Tuning a nanobody against a DUF4031 domain-containing protein

A tryptophan on a strand is the landmark of this site on a DUF4031 domain-containing protein. The site also takes in histidines, charged loop residues and hydrophobic side chains from a helix. Everything said here about binding, structures and outcomes alike, comes from computation rather than measurement.

The target: MTVYIDPPTWPGHGRMWSHLVSDVSFEELHAFAARIGCPPRAFERDHYDVPEAHYADAVRAGAKEVGSKEIVRRITAAGLRRPKGRPAPSLPASTAPSASV

The starting nanobody: QVQLQESGGGLVQAGGSLRLSCAASAADFRLYSMGWYRQAPGKERAAAAAADTSGSTYAADSVKGRFTISRDNAKNTVYLQMNSLKPEDTAVYYCAAFHRSDPFMGYWGQGTQVTVSS

Predicted starting complex, target first:
Amino acid sequence: MTVYIDPPTWPGHGRMWSHLVSDVSFEELHAFAARIGCPPRAFERDHYDVPEAHYADAVRAGAKEVGSKEIVRRITAAGLRRPKGRPAPSLPASTAPSASV
Amino acid sequence: QVQLQESGGGLVQAGGSLRLSCAASAADFRLYSMGWYRQAPGKERAAAAAADTSGSTYAADSVKGRFTISRDNAKNTVYLQMNSLKPEDTAVYYCAAFHRSDPFMGYWGQGTQVTVSS
Repeated sequence: MTVYIDPPTWPGHGRMWSHLVSDVSFEELHAFAARIGCPPRAFERDHYDVPEAHYADAVRAGAKEVGSKEIVRRITAAGLRRPKGRPAPSLPASTAPSASV
Repeated sequence: QVQLQESGGGLVQAGGSLRLSCAASAADFRLYSMGWYRQAPGKERAAAAAADTSGSTYAADSVKGRFTISRDNAKNTVYLQMNSLKPEDTAVYYCAAFHRSDPFMGYWGQGTQVTVSS
């Protein structure tokens, strides 16, 4: 299991947030997130947004604490990095959920 | 790509006030969430206060009611008004910026020292 989380330093919506990722697969990431109670809408392209209040739960469940640069390096090397593109790409029938809401 | 310069730190007596400024070199400053982070000797760096792009703010419990973050998008500047300062507020204060489109890549300033004497 190779799930990683960075410190809750990203500000949004009046809260501080961490990013939860896998360097193995999105399937592993989704399974881990479900186990710790992350809602599916918290998923944003290549990571889950985890509020500061739940950071300890993720670590207790086995997420490895790393810095944000390490997260980007690991998921890029694994071919799982999905950076945001241009605003409002036209998507047929589905849209990526905004996990940062 | 974004450069941040903090200013306004210094030595102040307990109960006093300071105002920190962070000037940012960013063409799209209003698309950045901005935060003030502090690191006291022997401790990990922690968020003190932050403002996202929609105007929502965060303040750590230890500073709530005493510190106020504000931003001036026309001047590419974020401020931290620090009132009722305590010796435990002594730390290096860093400004950081996070673009909405790339939240993993934070830009950080060099830091400004705040020292609160009793």

Numbering runs sequentially along each chain, with no antibody scheme. At the start, the binder's CDR2 lies along target Pro11 to Met16, while CDR3 reaches from target Trp10 to Ile71, Val72 and Arg81. Each trial mutates the best design so far, called the reference, and is compared with it.

Is binding enhanced by Tyr58Arg in CDR2? No, it is predicted to be greatly diminished. The tyrosine rests against target Gly14, Arg15 and Met16, whereas the variant cannot be placed reliably. Losing a flat ring and bringing a positive charge near target Arg15 may both hurt.

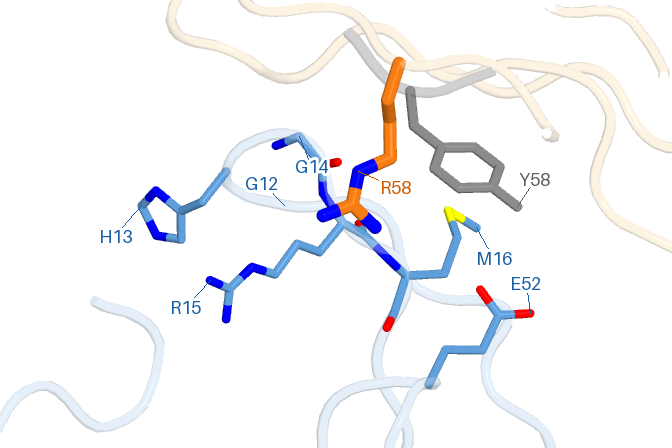
Tyr58Arg laid onto the earlier pose, with the old side chain gray, the new one orange, and target Gly12 to Met16 and Glu52 blue. Here and below, any dashes link polar atoms that lie close in one sampled model; only those that persist from model to model count as bonds in the text.

Should we expect Pro103His in CDR3 to leave binding intact, or change it? The prediction is a change for the better. Histidine keeps proline's contacts with target Trp10 and His19 and adds a hydrogen bond to His19, a likely source of the gain. Binder Phe98 also picks up target Thr9, while binder Phe104 gains contact with target Asp46 and a backbone hydrogen bond to Ser68. This variant becomes the reference.

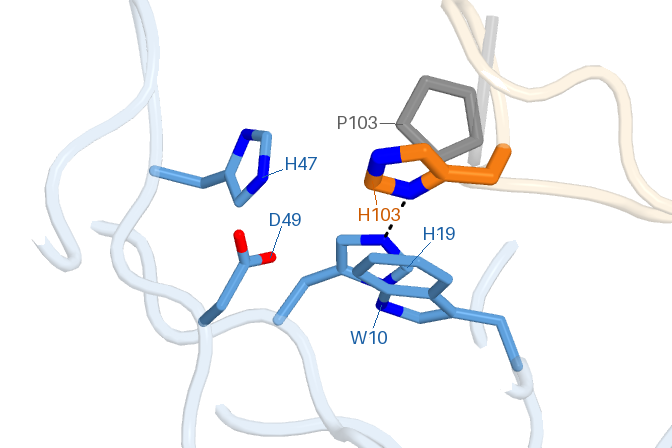
Pro103His, with the old binder laid onto the new pose, beside target Trp10, His19, His47 and Asp49.

Does Tyr58Val/Phe98Met disrupt association with the target? Yes, modelled association is severely disrupted. Two rings disappear, one from target Gly14 to Met16 and the other from Thr9 to Pro11, and no credible complex remains. The blame cannot be divided between the mutations.

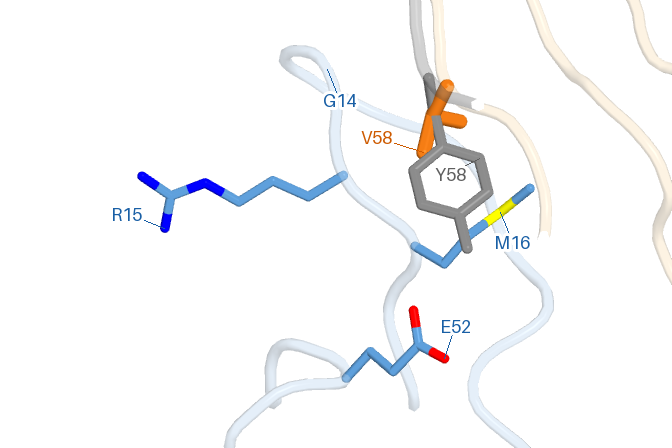
Tyr58Val near target Gly14, Arg15, Met16 and Glu52.

Where does Gly106Ala in CDR3 stand relative to the reference? Behind it in predicted binding. Neither residue touches the target steadily, yet the binder shifts: its Tyr37 and Phe98 lose their packing against target Thr9, and its Phe104 leaves target Asp46. The loop may need glycine's small size or backbone freedom.

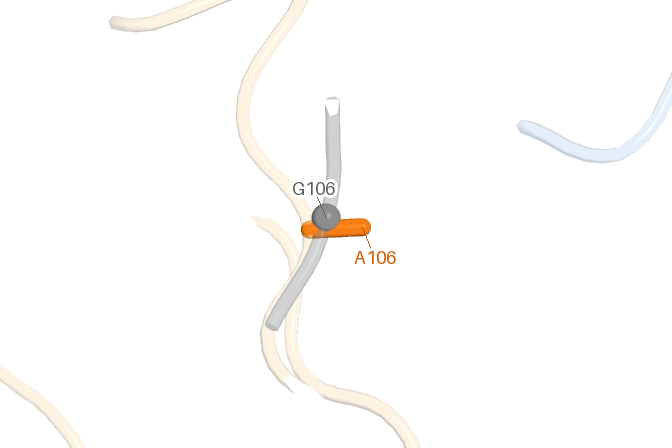
Gly106Ala, with no target residue close enough to be drawn.

Suppose someone swaps in Asp52Ser in CDR2: is that an upgrade? No, it is a large predicted downgrade. Aspartate hydrogen-bonds to the backbone of target His13, but serine, perhaps too short, only grazes Gly12 and His13. As the binder shifts, its Ser56 gains a hydrogen bond to the target Gly14 backbone, and its Ser101 backbone loses one to target Arg45.

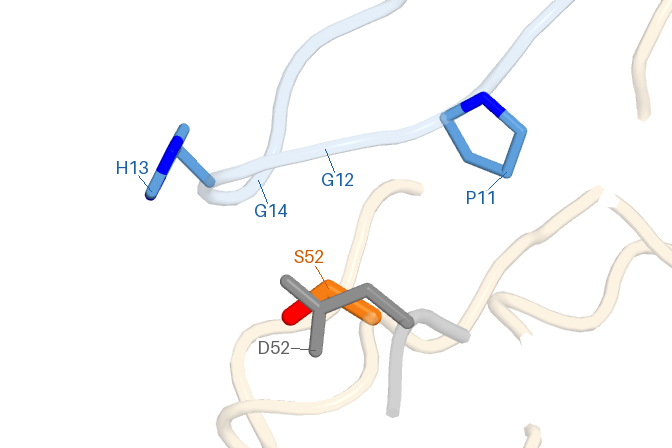
Asp52Ser beside target Pro11 to Gly14.

Does Phe104Gly in CDR3 enhance binding? No, computed binding is sharply diminished. The phenylalanine nestles among target His19, Val21, Asp46, His47, Ile71, Val72, Ile75 and Arg81. Glycine has no side chain to fill that pocket and yields no dependable pose, suggesting that the ring is an anchor.

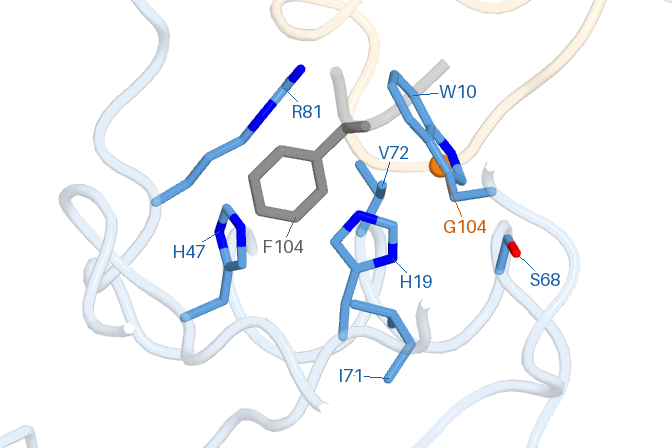
Phe104Gly among target His19, His47, Ile71, Val72 and Arg81.

Will Asp52Gln leave binding intact, or change it? It changes predicted binding much for the worse. Glutamine is longer than the aspartate that bonds to the target His13 backbone, and it is uncharged. Either difference might explain why no convincing complex emerges.

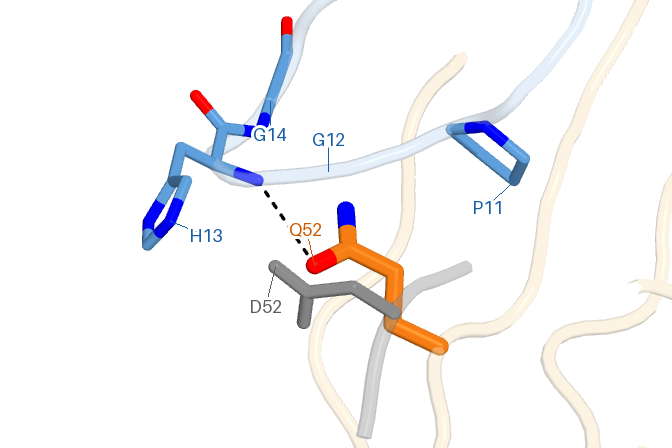
Asp52Gln near target Pro11 to Gly14.

Does Asp52Asn disrupt association? Yes, badly, in the prediction. Asparagine nearly matches aspartate in size, yet the arrangement with its hydrogen bond to target His13 gives way to an uncertain pose. This points to the charged carboxylate itself, whose two oxygens are good acceptors for backbone NH groups.

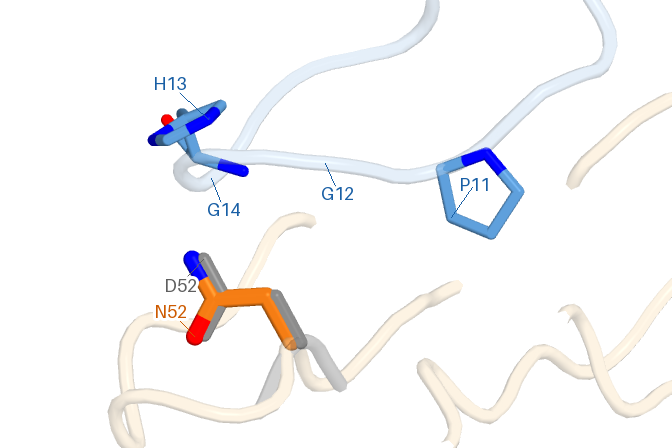
Asp52Asn alongside target Pro11 to Gly14.

How does Ser101Asp in CDR3 compare with the reference? It comes out ahead in modelled binding. Serine touches target Lys84 and makes a backbone hydrogen bond to target Arg45. Aspartate lacks that bond but keeps the Lys84 contact and adds a salt bridge there, apparently a profitable trade. It joins Pro103His in the reference.

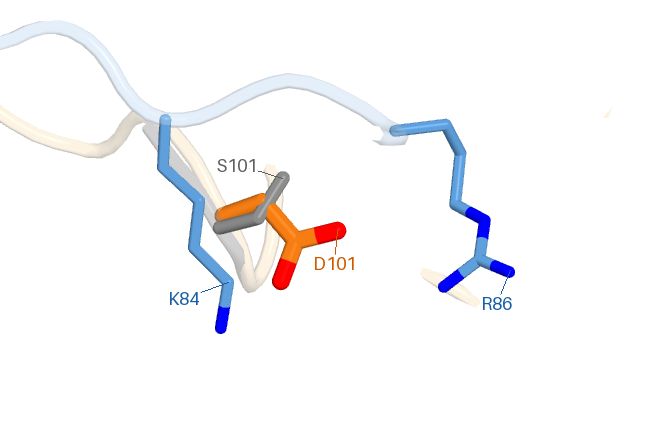
Ser101Asp with target Lys84 and Arg86.

Would swapping in Tyr58His be an upgrade? No, a computed downgrade. In this reference, tyrosine spans target Gly14, Arg15 and Met16 and hydrogen-bonds to target Glu52. Histidine retains only Met16, and binder Ser56 loses target His13. The smaller ring seems unable to cover the same surface.

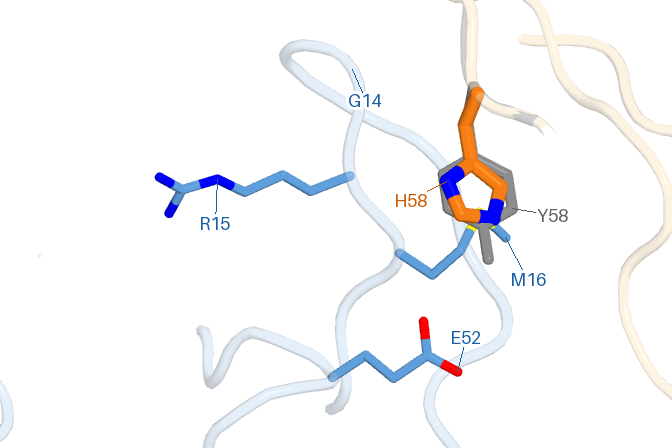
Tyr58His beside target Gly14, Arg15, Met16 and Glu52.

Is binding enhanced by Asp52Glu/Tyr58Phe? No, it is expected to be diminished. Glutamate keeps the bond to the target His13 backbone, adds one to Gly14 and touches Gly12. Phenylalanine keeps the ring's contacts and adds target Pro11, but has no hydroxyl for target Glu52. The pose shifts, costing binder Ser33 its hydrogen bond to target Pro11 and binder Ser56 its contact with target His13. These losses may outweigh the gains, though neither mutation is tested alone.

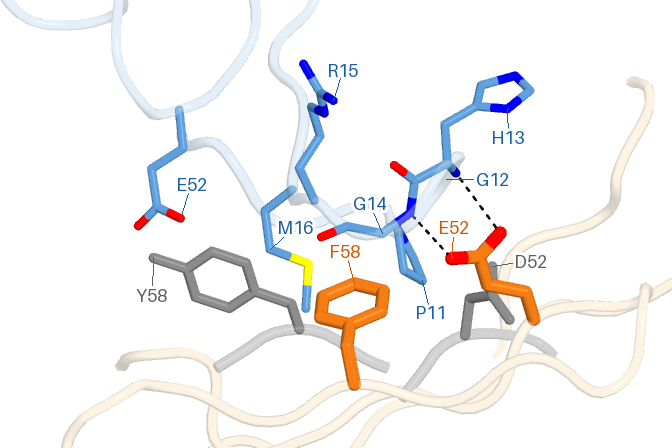
Asp52Glu/Tyr58Phe with target Pro11 to Met16 and Glu52.

Should we expect Phe98Leu in CDR3 to preserve binding, or change it? The model shows a large change for the worse. Phenylalanine lies against target Thr9, Trp10 and Pro11, while the leucine variant finds no reliable placement. Hydrophobicity alone seems insufficient, perhaps because a flat ring fits better against tryptophan and proline.

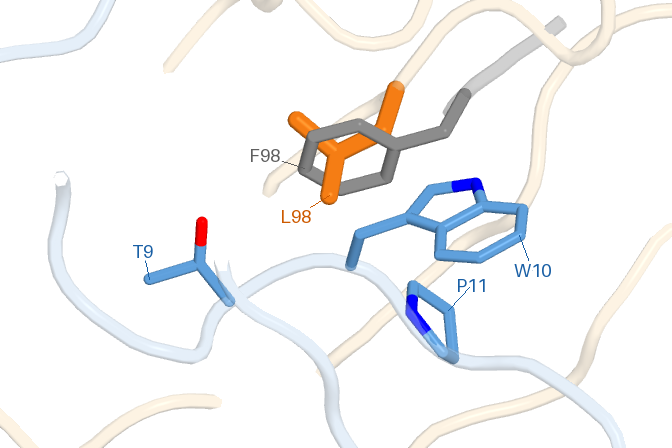
Phe98Leu beside target Thr9, Trp10 and Pro11.

Does Thr57Ile/Phe104Tyr disrupt association? No, it is predicted to promote it. Tyrosine stays in the pocket, trades target Val21 for Ile75, and adds hydrogen bonds to target Asp46 and His47. Binder position 57, in CDR2, only brushes target Gly14 before and after. The new hydroxyl is a plausible explanation, but this pair cannot establish which mutation helps. Both pass into the reference.

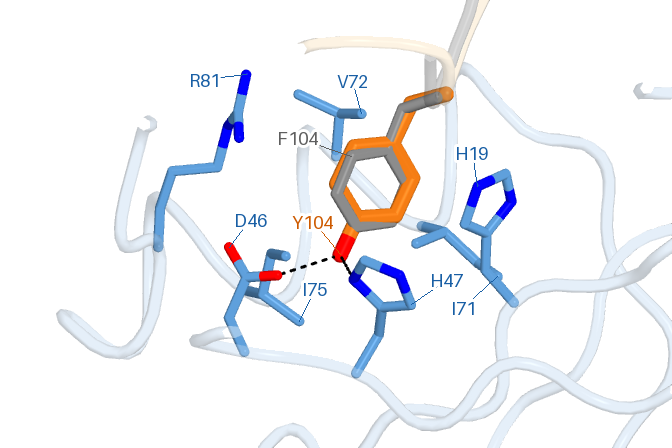
Phe104Tyr among target His19, Asp46, His47, Ile71, Val72, Ile75 and Arg81.

Where does Ser54Lys in CDR2 stand against the reference? About level in predicted binding. Neither serine nor lysine makes lasting contact with the target, so the added charge probably finds no partner. The reference keeps serine.

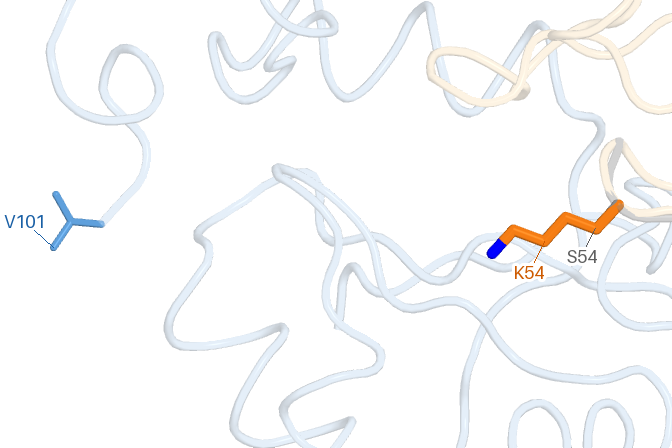
Ser54Lys with target Val101.

Suppose Asp52Arg/Phe98Asp is swapped in: is that an upgrade? No, it is a steep modelled downgrade, with no trustworthy pose. One mutation reverses the charge beside target His13, and the other puts a carboxylate where a ring meets target Thr9 to Pro11. Either could be enough.

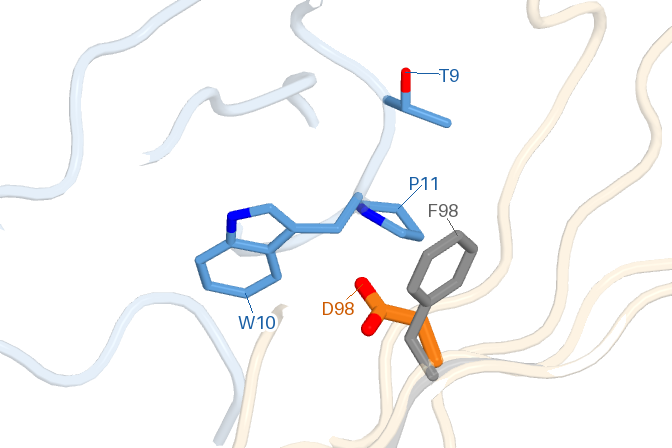
Phe98Asp laid onto the earlier pose, near target Thr9, Trp10 and Pro11.

Does Tyr104Trp enhance binding? No, predicted binding is diminished. Tryptophan still occupies the pocket and keeps the backbone hydrogen bond to target Ser68. It gains target Val21, but loses Asp46, Ile75 and the hydrogen bond to His47. Extra bulk appears a poor substitute for a well-placed hydroxyl.

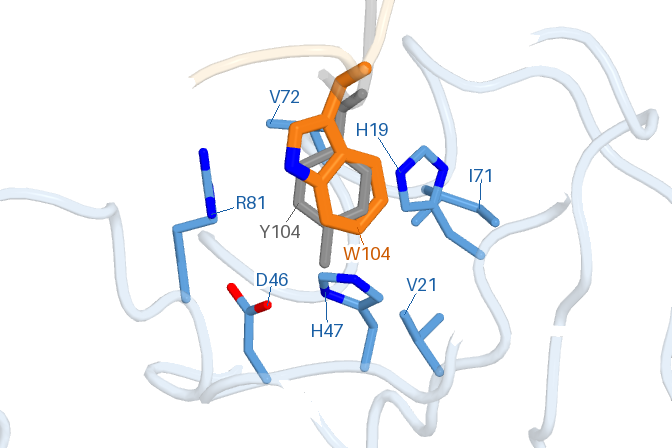
Tyr104Trp among target His19, Val21, Asp46, His47, Ile71, Val72 and Arg81.

Will Thr53Ser in CDR2 leave binding intact, or change it? It leaves computed binding essentially intact. Neither residue engages the target consistently, so the missing methyl group seems to matter little. The reference keeps threonine.

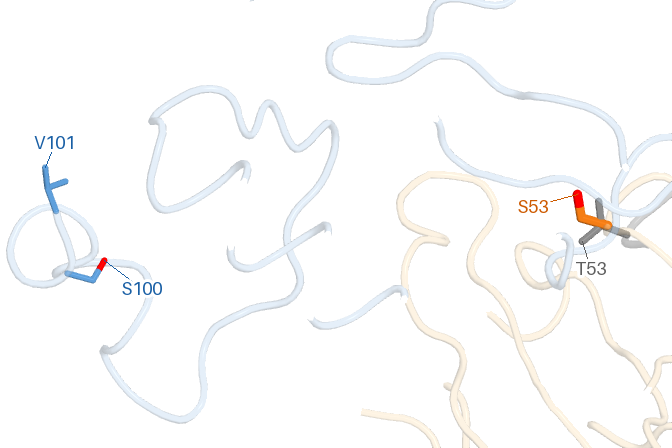
Thr53Ser with target Ser100 and Val101.

Does Ala50Met in CDR2 disrupt association? Yes, predicted association is heavily disrupted. Alanine's methyl group sits directly against target Pro11, and with methionine no well-defined complex appears. There is probably no room for the longer side chain.

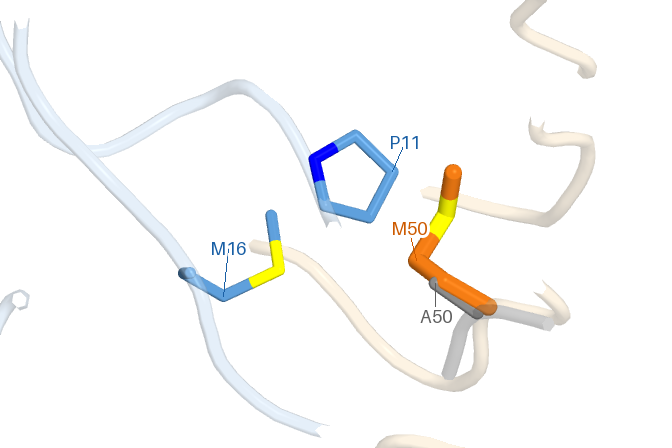
Ala50Met beside target Pro11 and Met16.

The best design overall carries Thr57Ile/Ser101Asp/Pro103His/Phe104Tyr. Its interface is modelled with confidence, and it is predicted to bind far better than the starting nanobody.

Its sequence: QVQLQESGGGLVQAGGSLRLSCAASAADFRLYSMGWYRQAPGKERAAAAAADTSGSIYAADSVKGRFTISRDNAKNTVYLQMNSLKPEDTAVYYCAAFHRDDHYMGYWGQGTQVTVSS

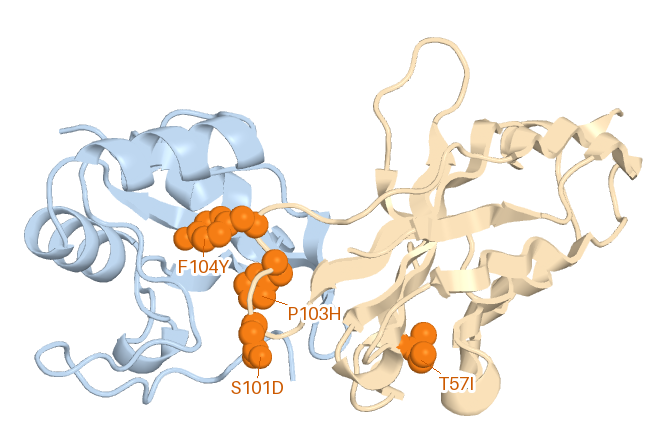
The whole final complex, with the target pale blue, the binder pale orange and the side chains that differ from the start as orange spheres.

Against this target, the predictions favor three aromatic residues on the binder: Tyr58 along target Gly14 to Met16, Phe98 against Thr9 to Pro11, and Tyr104 in the pocket, where it meets hydrophobic helix residues and hydrogen-bonds to Asp46 and His47. Around them, they favor matched polar partners: binder Asp52 at the target His13 backbone, binder His103 at target His19, and binder Asp101 and Asp102 opposite target Lys84 and Arg81.

The predictions also favor keeping binder Ala50 and Gly106 small, while positions 53 and 54 tolerate the mutations tried and the separate effect of Ile57 is unknown. They argue against removing any of the three rings, enlarging position 104 to tryptophan, or giving up the negative charge at binder position 52, even for a side chain of nearly the same shape.